Q: What is the target?

A: It is subunit IIB of a PTS sugar transporter from Traorella, or possibly one domain of it.

Q: The target's sequence is MINVVLVCNAGMSTSLLKARMNELGEGKYSVEAYSEQEYVKHTENADVILVGPQVRYLIDNIKAKTGNKIPVESIDPLAYGRMNATKILEQVDTIVGKK

The starting design, a 93-residue minibinder, is DDEVVEEFLRDMREVLYELAEEGSEEEIVEFFIDFFVGFYRSYRRYLRRRGDRRGERRLRRRMRRFLRAAIRFLERRGLYRAARILRRILRRI

Here is the predicted structure of the unmutated complex.
């Protein structure tokens, strides 16, 4: 099971994206979403952190707060805008496959 | 600071062009409400916490300029509902 943490603004689009990713990748991924104000206490078991494009500027801060132990990348803006869970999960696979 | 906003607006432009090519007004509206407004509020809060008033004014000016250009772009393509929603966003920021 791959634990994915999404850092983005709380909202309807974030909830929909999370639900689509969990539905599409059932059994392989566990996706949870948190705001930039809440995510820190939910990253202990994360395999990857994906950052919404609207908060991309926080990437260095997120890396620092997670001790540079977890891969952190921004979500592809077009994939986010389209709610393209398939493409975002492909991004997750690529990140996890790079060690 | 200027690079963060420029990078974001570059991404916004690319997504806008892709969505407009398909004529998907509802996707454009959702994209701006979640992405554009989301970034503006988040980065404005970041700048406020740092006391960067000059940065806040520059952010607002650049975001409003982008919105005006996006509205003109949408109107030229007959995407009037999306343009109307973006005008409402422009009045609020």
């Amino acid at each position: 099971m791959i634990n994915v943490v999404l850092v983005c603004n709380a909202g309807m689009s974030t909830s929909l994206l999370k639900a689509r990713m969990n539905e599409l990748g059932e059994g392989k991924y566990s996706v949870e979403a948190y705001s930039e104000q809440e995510y820190v206490k939910h990253t202990e078991n994360a395999d990857v952190i994906l950052v919404g494009p609207q908060v991309r500027y926080l990437i260095d801060n997120i890396k620092a707060k997670t001790g540079n132990k977890i891969p952190v990348e921004s979500i592809d803006p077009l994939a986010y805008g389209r709610m393209n869970a398939t493409k975002i999960l492909e991004q997750v696979d690529t990140i996890v496959g790079k060690k | 600071d200027d690079e963060v906003v420029e990078e974001f607006l570059r991404d916004m432009r690319e997504v806008l062009y892709e969505l407009a090519e398909e004529g998907s007004e509802e996707e454009i509206v959702e994209f701006f409400i979640d992405f554009f407004v989301g970034f503006y509020r988040s980065y404005r809060r970041y700048l406020r916490r740092r006391g960067d008033r000059r940065g806040e004014r520059r952010l607002r000016r650049r975001m409003r300029r982008f919105l005006r250009a996006a509205i003109r772009f949408l109107e030229r393509r007959g995407l009037y509902r999306a343009a109307r929603i973006l005008r409402r966003i422009l009045r609020r920021i």

Where does it sit?

A: Its first two helices lie across a site formed by the target's N9, S13 and E36, the loop from P53 to Y57, and the stretch from P77 to R82. All structures and binding outcomes here are computed predictions, and none has been measured. Each step is compared with the template, meaning the best design so far.

Q: What does R62L do, in the binder's third helix?

A: It is predicted to be harmless. Neither arginine nor leucine makes steady contact with the target from here, and the starting design remains the template.

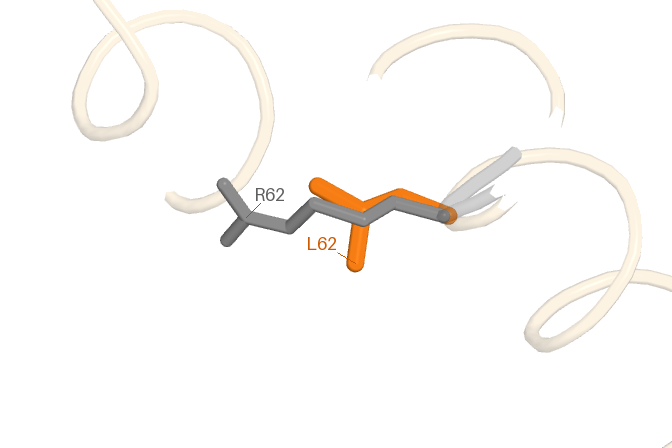
R62L, with no target residue close enough to draw; close-ups show the old side chain in gray, the new in orange and target residues in blue. Only one of the repeated predictions is pictured each time, with dashes for its possible hydrogen bonds; the text follows the consensus of the predictions, so the two can differ.

Q: And E18I, in the first helix?

A: This mutation is predicted to be harmful and is dropped. Glutamate rests against the target's L78, while isoleucine touches both L78 and R82. The added contact may not make up for losing a negative charge near that arginine.

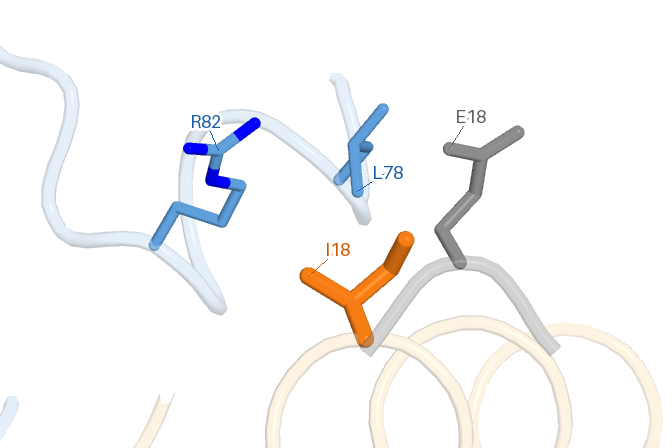
E18I beside the target's L78 and R82.

Q: What about F31H, in the second helix?

A: F31H is predicted to be helpful and enters the template. Phenylalanine only grazes the target's G81, whereas histidine settles against M83. The binder's F8 also reaches the target's Q54, its E18 forms a salt bridge with R82, and its D34 hydrogen-bonds to the backbone of S13, though its F35 leaves P77. A smaller, more polar ring may let the helices seat better.

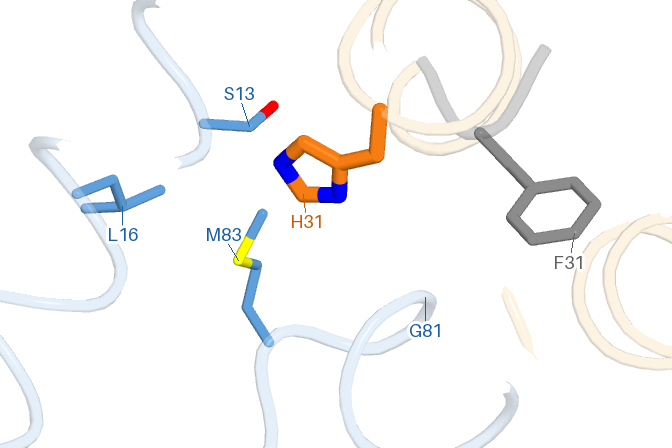
F31H with the target's S13, L16, G81 and M83.

Q: How does the binder's M12E fare?

A: It is predicted to be severely damaging and is discarded. The methionine has no stable target contact, yet the variant cannot be placed on the target reliably. Contacts do not explain this; a charge here may disturb the binder's own core.

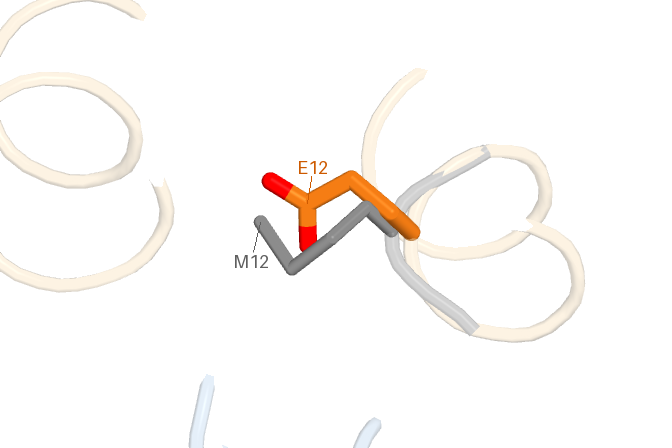
The binder's M12E, with no target residue near enough to show.

Q: What happens with D11L?

A: The mutation is predicted to be very harmful, so aspartate stays. D11 forms a salt bridge with the target's R56 and lies against P77, and with leucine no dependable binding arrangement emerges. Leucine cannot pair with arginine, which probably contributes.

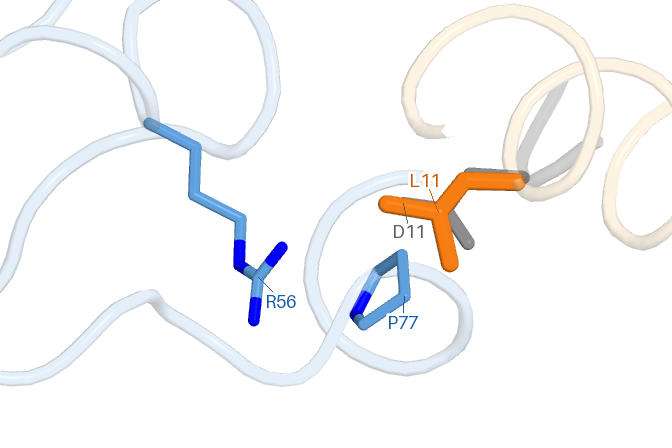
D11L near the target's R56 and P77.

Q: What about shortening an acid with E22D?

A: That is predicted to be tolerated, without improving on the template, so it is not kept. Glutamate only brushes the target's R82, and aspartate makes a salt bridge with it. However, the binder's E18 loses its own bridge to R82, and its F39 slips off the target's Y57. The gain and losses may cancel.

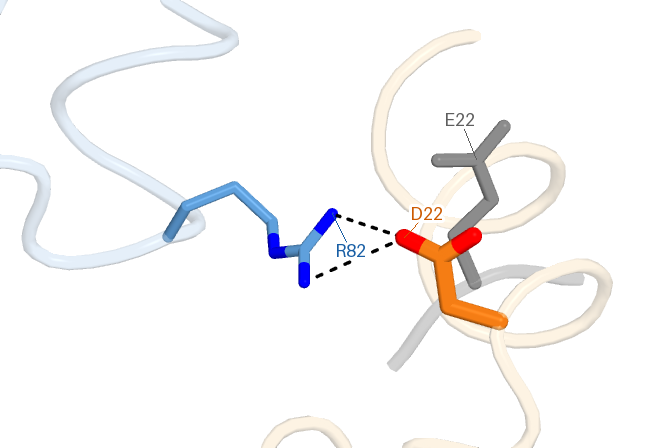
E22D beside the target's R82.

Q: And an aromatic ring, with E14F?

A: E14F is predicted to be damaging and is left behind. The ring leans on the target's L78, which glutamate hardly reaches. The target's R82 meanwhile gives up its salt bridge with the binder's E18 for one with E22 and a hydrogen bond with S24. These contacts offer no clear cause, but more hydrophobic contact is not automatically better.

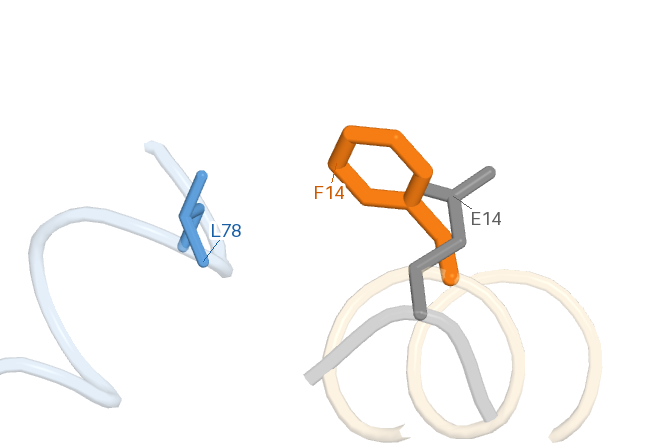
E14F next to the target's L78.

Q: What does G38H do in the second helix?

A: It is predicted to be highly damaging, and glycine is retained. G38 lightly touches the target's N9 and Q54, while the histidine variant finds no convincing placement. There is probably too little room for a ring where the helix passes so close.

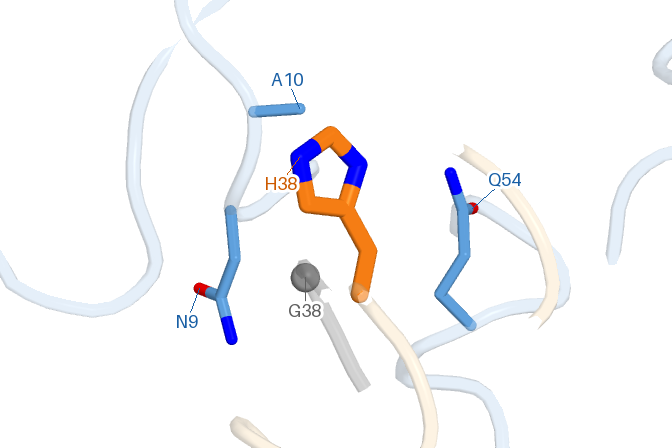
G38H with the target's N9, A10 and Q54.

Q: What comes of F35T?

A: This step is predicted to be advantageous, so the template now carries F31H+F35T. Phenylalanine lies against the target's Y80 and G81, whereas threonine nestles against P53 and Q54. The binder's D34 gains hydrogen bonds to the target's Q54 and Y80, suggesting that the smaller side chain lets polar groups meet. The binder's E22 takes over the R82 salt bridge from E18, while E7 and F8 lose packing against the target's R56 and Q54, respectively.

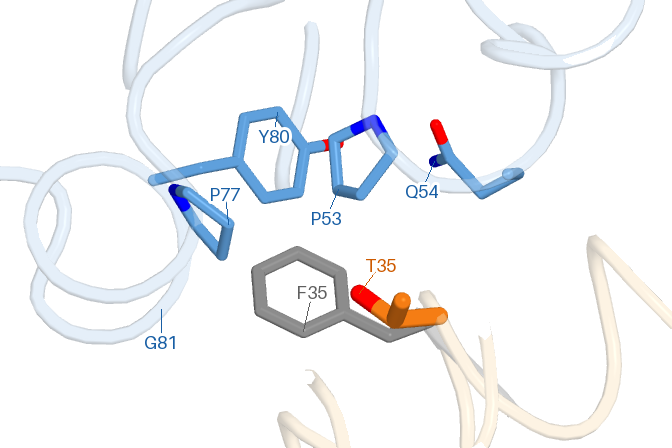
F35T among the target's P53, Q54, P77, Y80 and G81.

Q: How does E22D behave on this template?

A: Again it is predicted to be harmless, and the template is unchanged. Both acids form a salt bridge with the target's R82, whose long, flexible side chain can presumably accommodate either length.

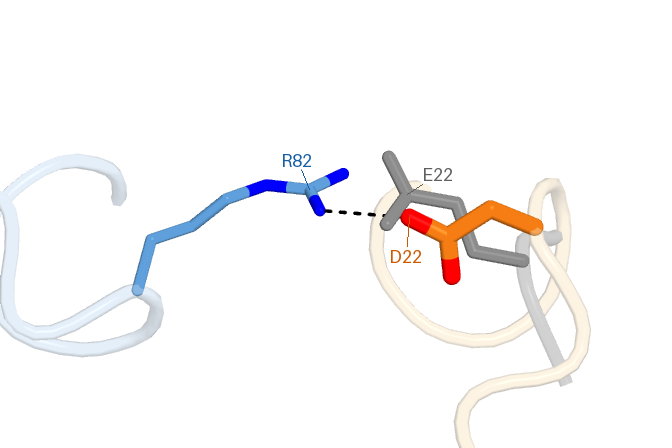
E22D on the updated template, with the target's R82.

Q: What about F39I?

A: It is predicted to be very harmful and is rejected. F39 sits against the target's Q54 and Y57, and with isoleucine the binder has no reliable docked position. Hydrophobicity alone seems insufficient, perhaps because a branched side chain lacks the ring's reach and flat face.

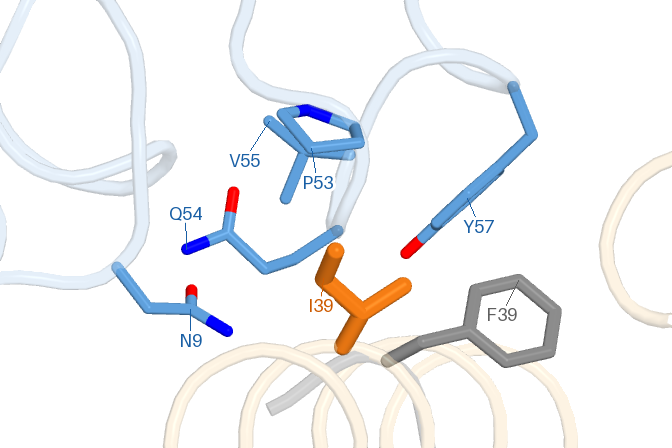
F39I laid onto the earlier design's pose, with the target's N9, P53, Q54, V55 and Y57.

Q: And S42N, a turn further along?

A: S42N is predicted to be tolerated, with no net gain, so serine stays. Serine hydrogen-bonds to the target's E36 and Y57. Asparagine instead bonds to N9 and the backbone of Q54 and touches V55 and Y57, keeping the main-chain bond to Y57. The binder's Y46 also gains a hydrogen bond to the target's N61. One polar network apparently substitutes for another.

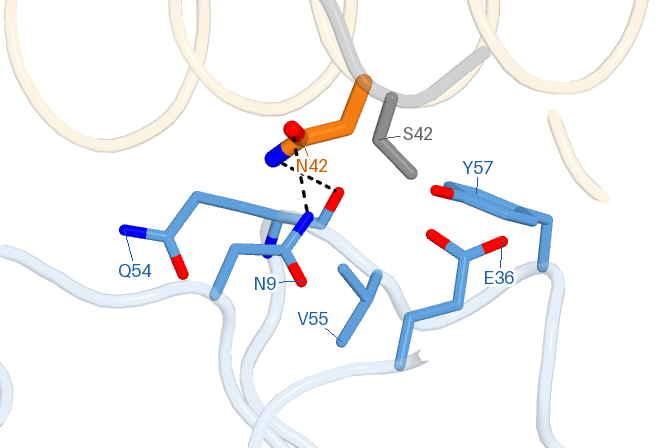
S42N with the target's N9, E36, Q54, V55 and Y57.

Q: What does F39T do?

A: It is predicted to be severely damaging and is not carried forward. Threonine keeps phenylalanine's contact with the target's Q54 but loses Y57. The binder's V4, V15 and E18 also come off the target's Y57, P77 and L78, respectively, despite new contacts with G81, R82 and S13. Together with isoleucine, this suggests that the ring is needed to span Q54 and Y57.

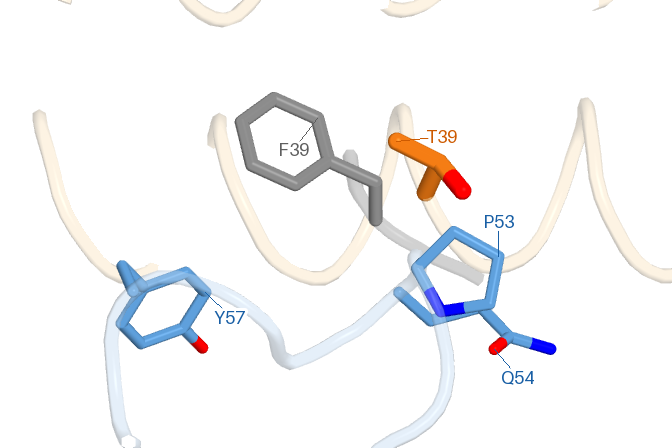
F39T near the target's P53, Q54 and Y57.

Q: How does Y46R turn out?

A: The mutation is predicted to be harmful, so tyrosine remains. Both side chains lie against the target's Y57, which leaves the difference unexplained by contacts alone. A rigid aromatic ring may simply be a better partner than a flexible, charged chain.

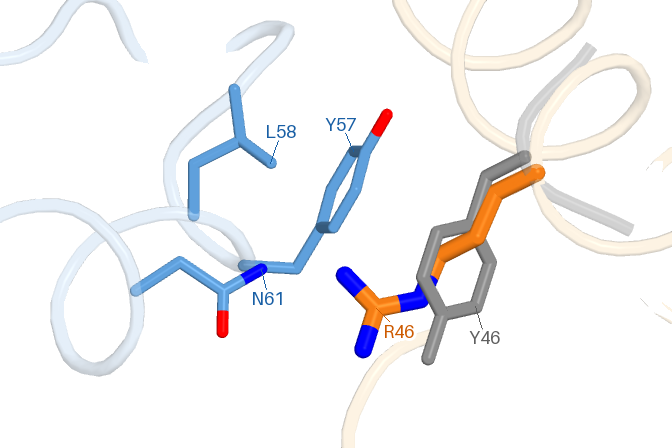
Y46R with the target's Y57, L58 and N61.

Q: What if that threonine is trimmed, with T35G?

A: T35G is predicted to be strongly damaging, and threonine is kept. Threonine fits against the target's P53 and Q54, but glycine scarcely reaches Q54. The binder's D34 loses its hydrogen bonds to the target's Q54 and Y80, although E7 and F8 regain their packing. Glycine probably leaves a gap and may loosen the helix, so small seems good here only up to a point.

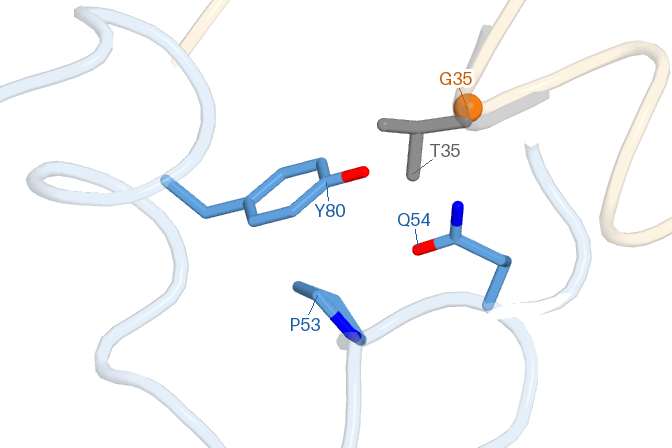
T35G with the target's P53, Q54 and Y80.

Q: What about F8L, in the first helix?

A: It is predicted to be harmless but is not adopted. In this template phenylalanine only skims the target's P53. Leucine sits against P53 and R56, and the binder's S42 adds packing with the target's Y57, yet the extra contact brings no computed benefit.

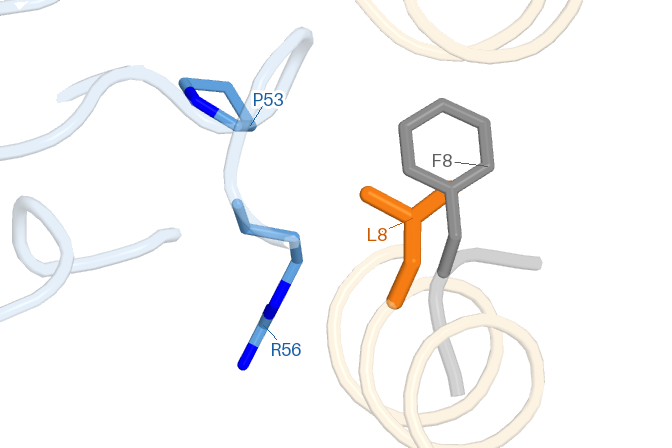
F8L beside the target's P53 and R56.

Q: And L19F?

A: This one is predicted to be helpful, making the template F31H+F35T+L19F. Both residues lie against the target's R82, but an aromatic face may suit arginine's flat, charged end better. The binder's F8 gains contact with the target's Q54, its E18 packs against R82, and its V15 moves from P77 to G81. The binder's E22 loses its R82 salt bridge and D34 its hydrogen bond to Q54, so neither seems essential.

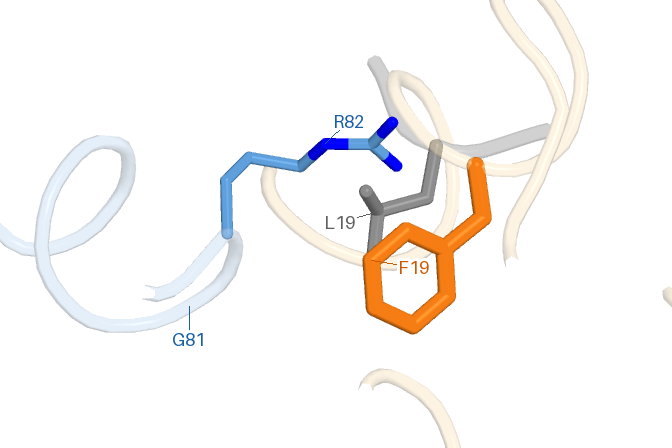
L19F with the target's G81 and R82.

Q: What does F8M do?

A: It is predicted to be very harmful and is set aside. Phenylalanine now touches the target's P53 and Q54, while methionine keeps only P53. Farther away, the binder's V15 leaves the target's G81, and E18 and G23 lose contacts with R82, though F19 and E22 gain contacts there. Since leucine is tolerated on the earlier template, a ring may not be essential; methionine's flexibility or the changed surroundings could be responsible.

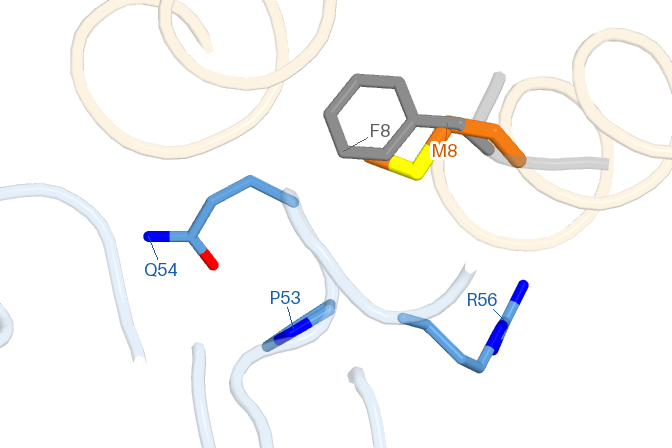
F8M with the target's P53, Q54 and R56.

Q: What happens with V15D?

A: V15D is predicted to be severely damaging, so valine stays. Valine rests against the target's L78 and G81, whereas aspartate keeps only L78 and the whole binder shifts. The binder's V4 and F8 move onto the target's R56 and F19 onto L78, while F8 leaves Q54 and E18 loses packing with L78 and R82. A charge is probably costly against this nonpolar patch.

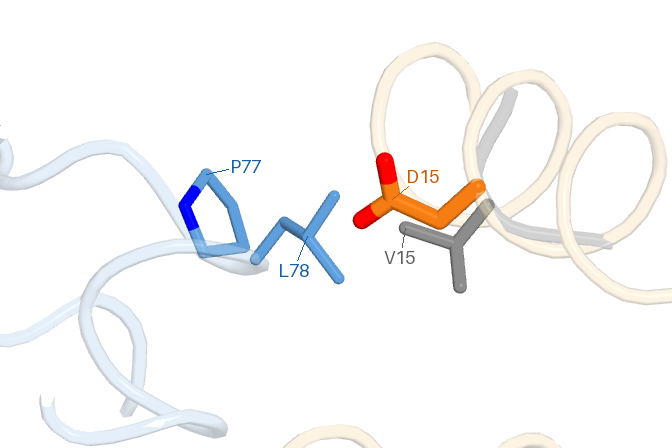
V15D with the old binder laid onto the new pose, showing the target's P77 and L78.

Q: Which design is best overall?

A: The one carrying L19F+F31H+F35T. It is predicted to bind far better than the starting design, with a confidently modelled interface.

Its sequence is DDEVVEEFLRDMREVLYEFAEEGSEEEIVEHFIDTFVGFYRSYRRYLRRRGDRRGERRLRRRMRRFLRAAIRFLERRGLYRAARILRRILRRI

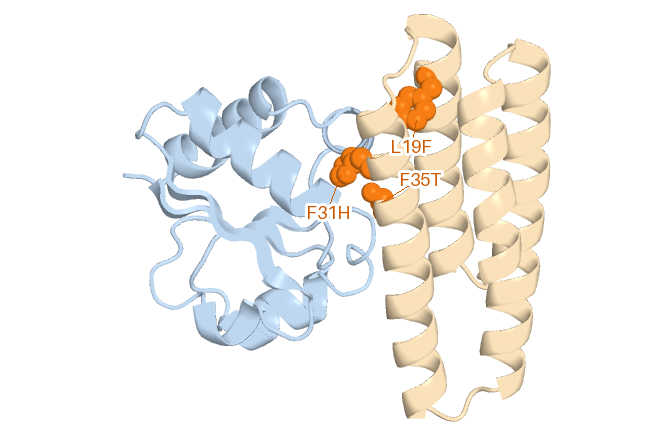
The whole final complex, with the target pale blue, the binder pale orange and side chains that differ from the start as orange spheres.

Q: What does this target want from a binder?

A: Around the target's P53 to Y57 loop, the predictions favor aromatic rings at binder positions 39 and 46, phenylalanine at 8, and aspartate at 11 to pair with R56. A small polar residue, serine or asparagine, suits position 42. Glycine at 38 appears to allow a close approach, and threonine at 35 fits between the target's Q54 and Y80.

Across the site, they favor histidine at binder position 31, which in the final model hydrogen-bonds to the target's S13 and the backbone of Y80, with the binder's D34 also bonding to S13. The target's L78 and G81 suit a nonpolar valine at 15, and its R82 suits phenylalanine at 19 beside glutamate at 18. Position 22 accepts either acid.

The predictions argue against acids at binder positions 12 and 15, hydrophobic replacements for the acids at 11, 14 and 18, bulk at 38, glycine at 35, methionine at 8, and losing the rings at 39 or 46. They favor a fitting shape and charge over simply adding contacts.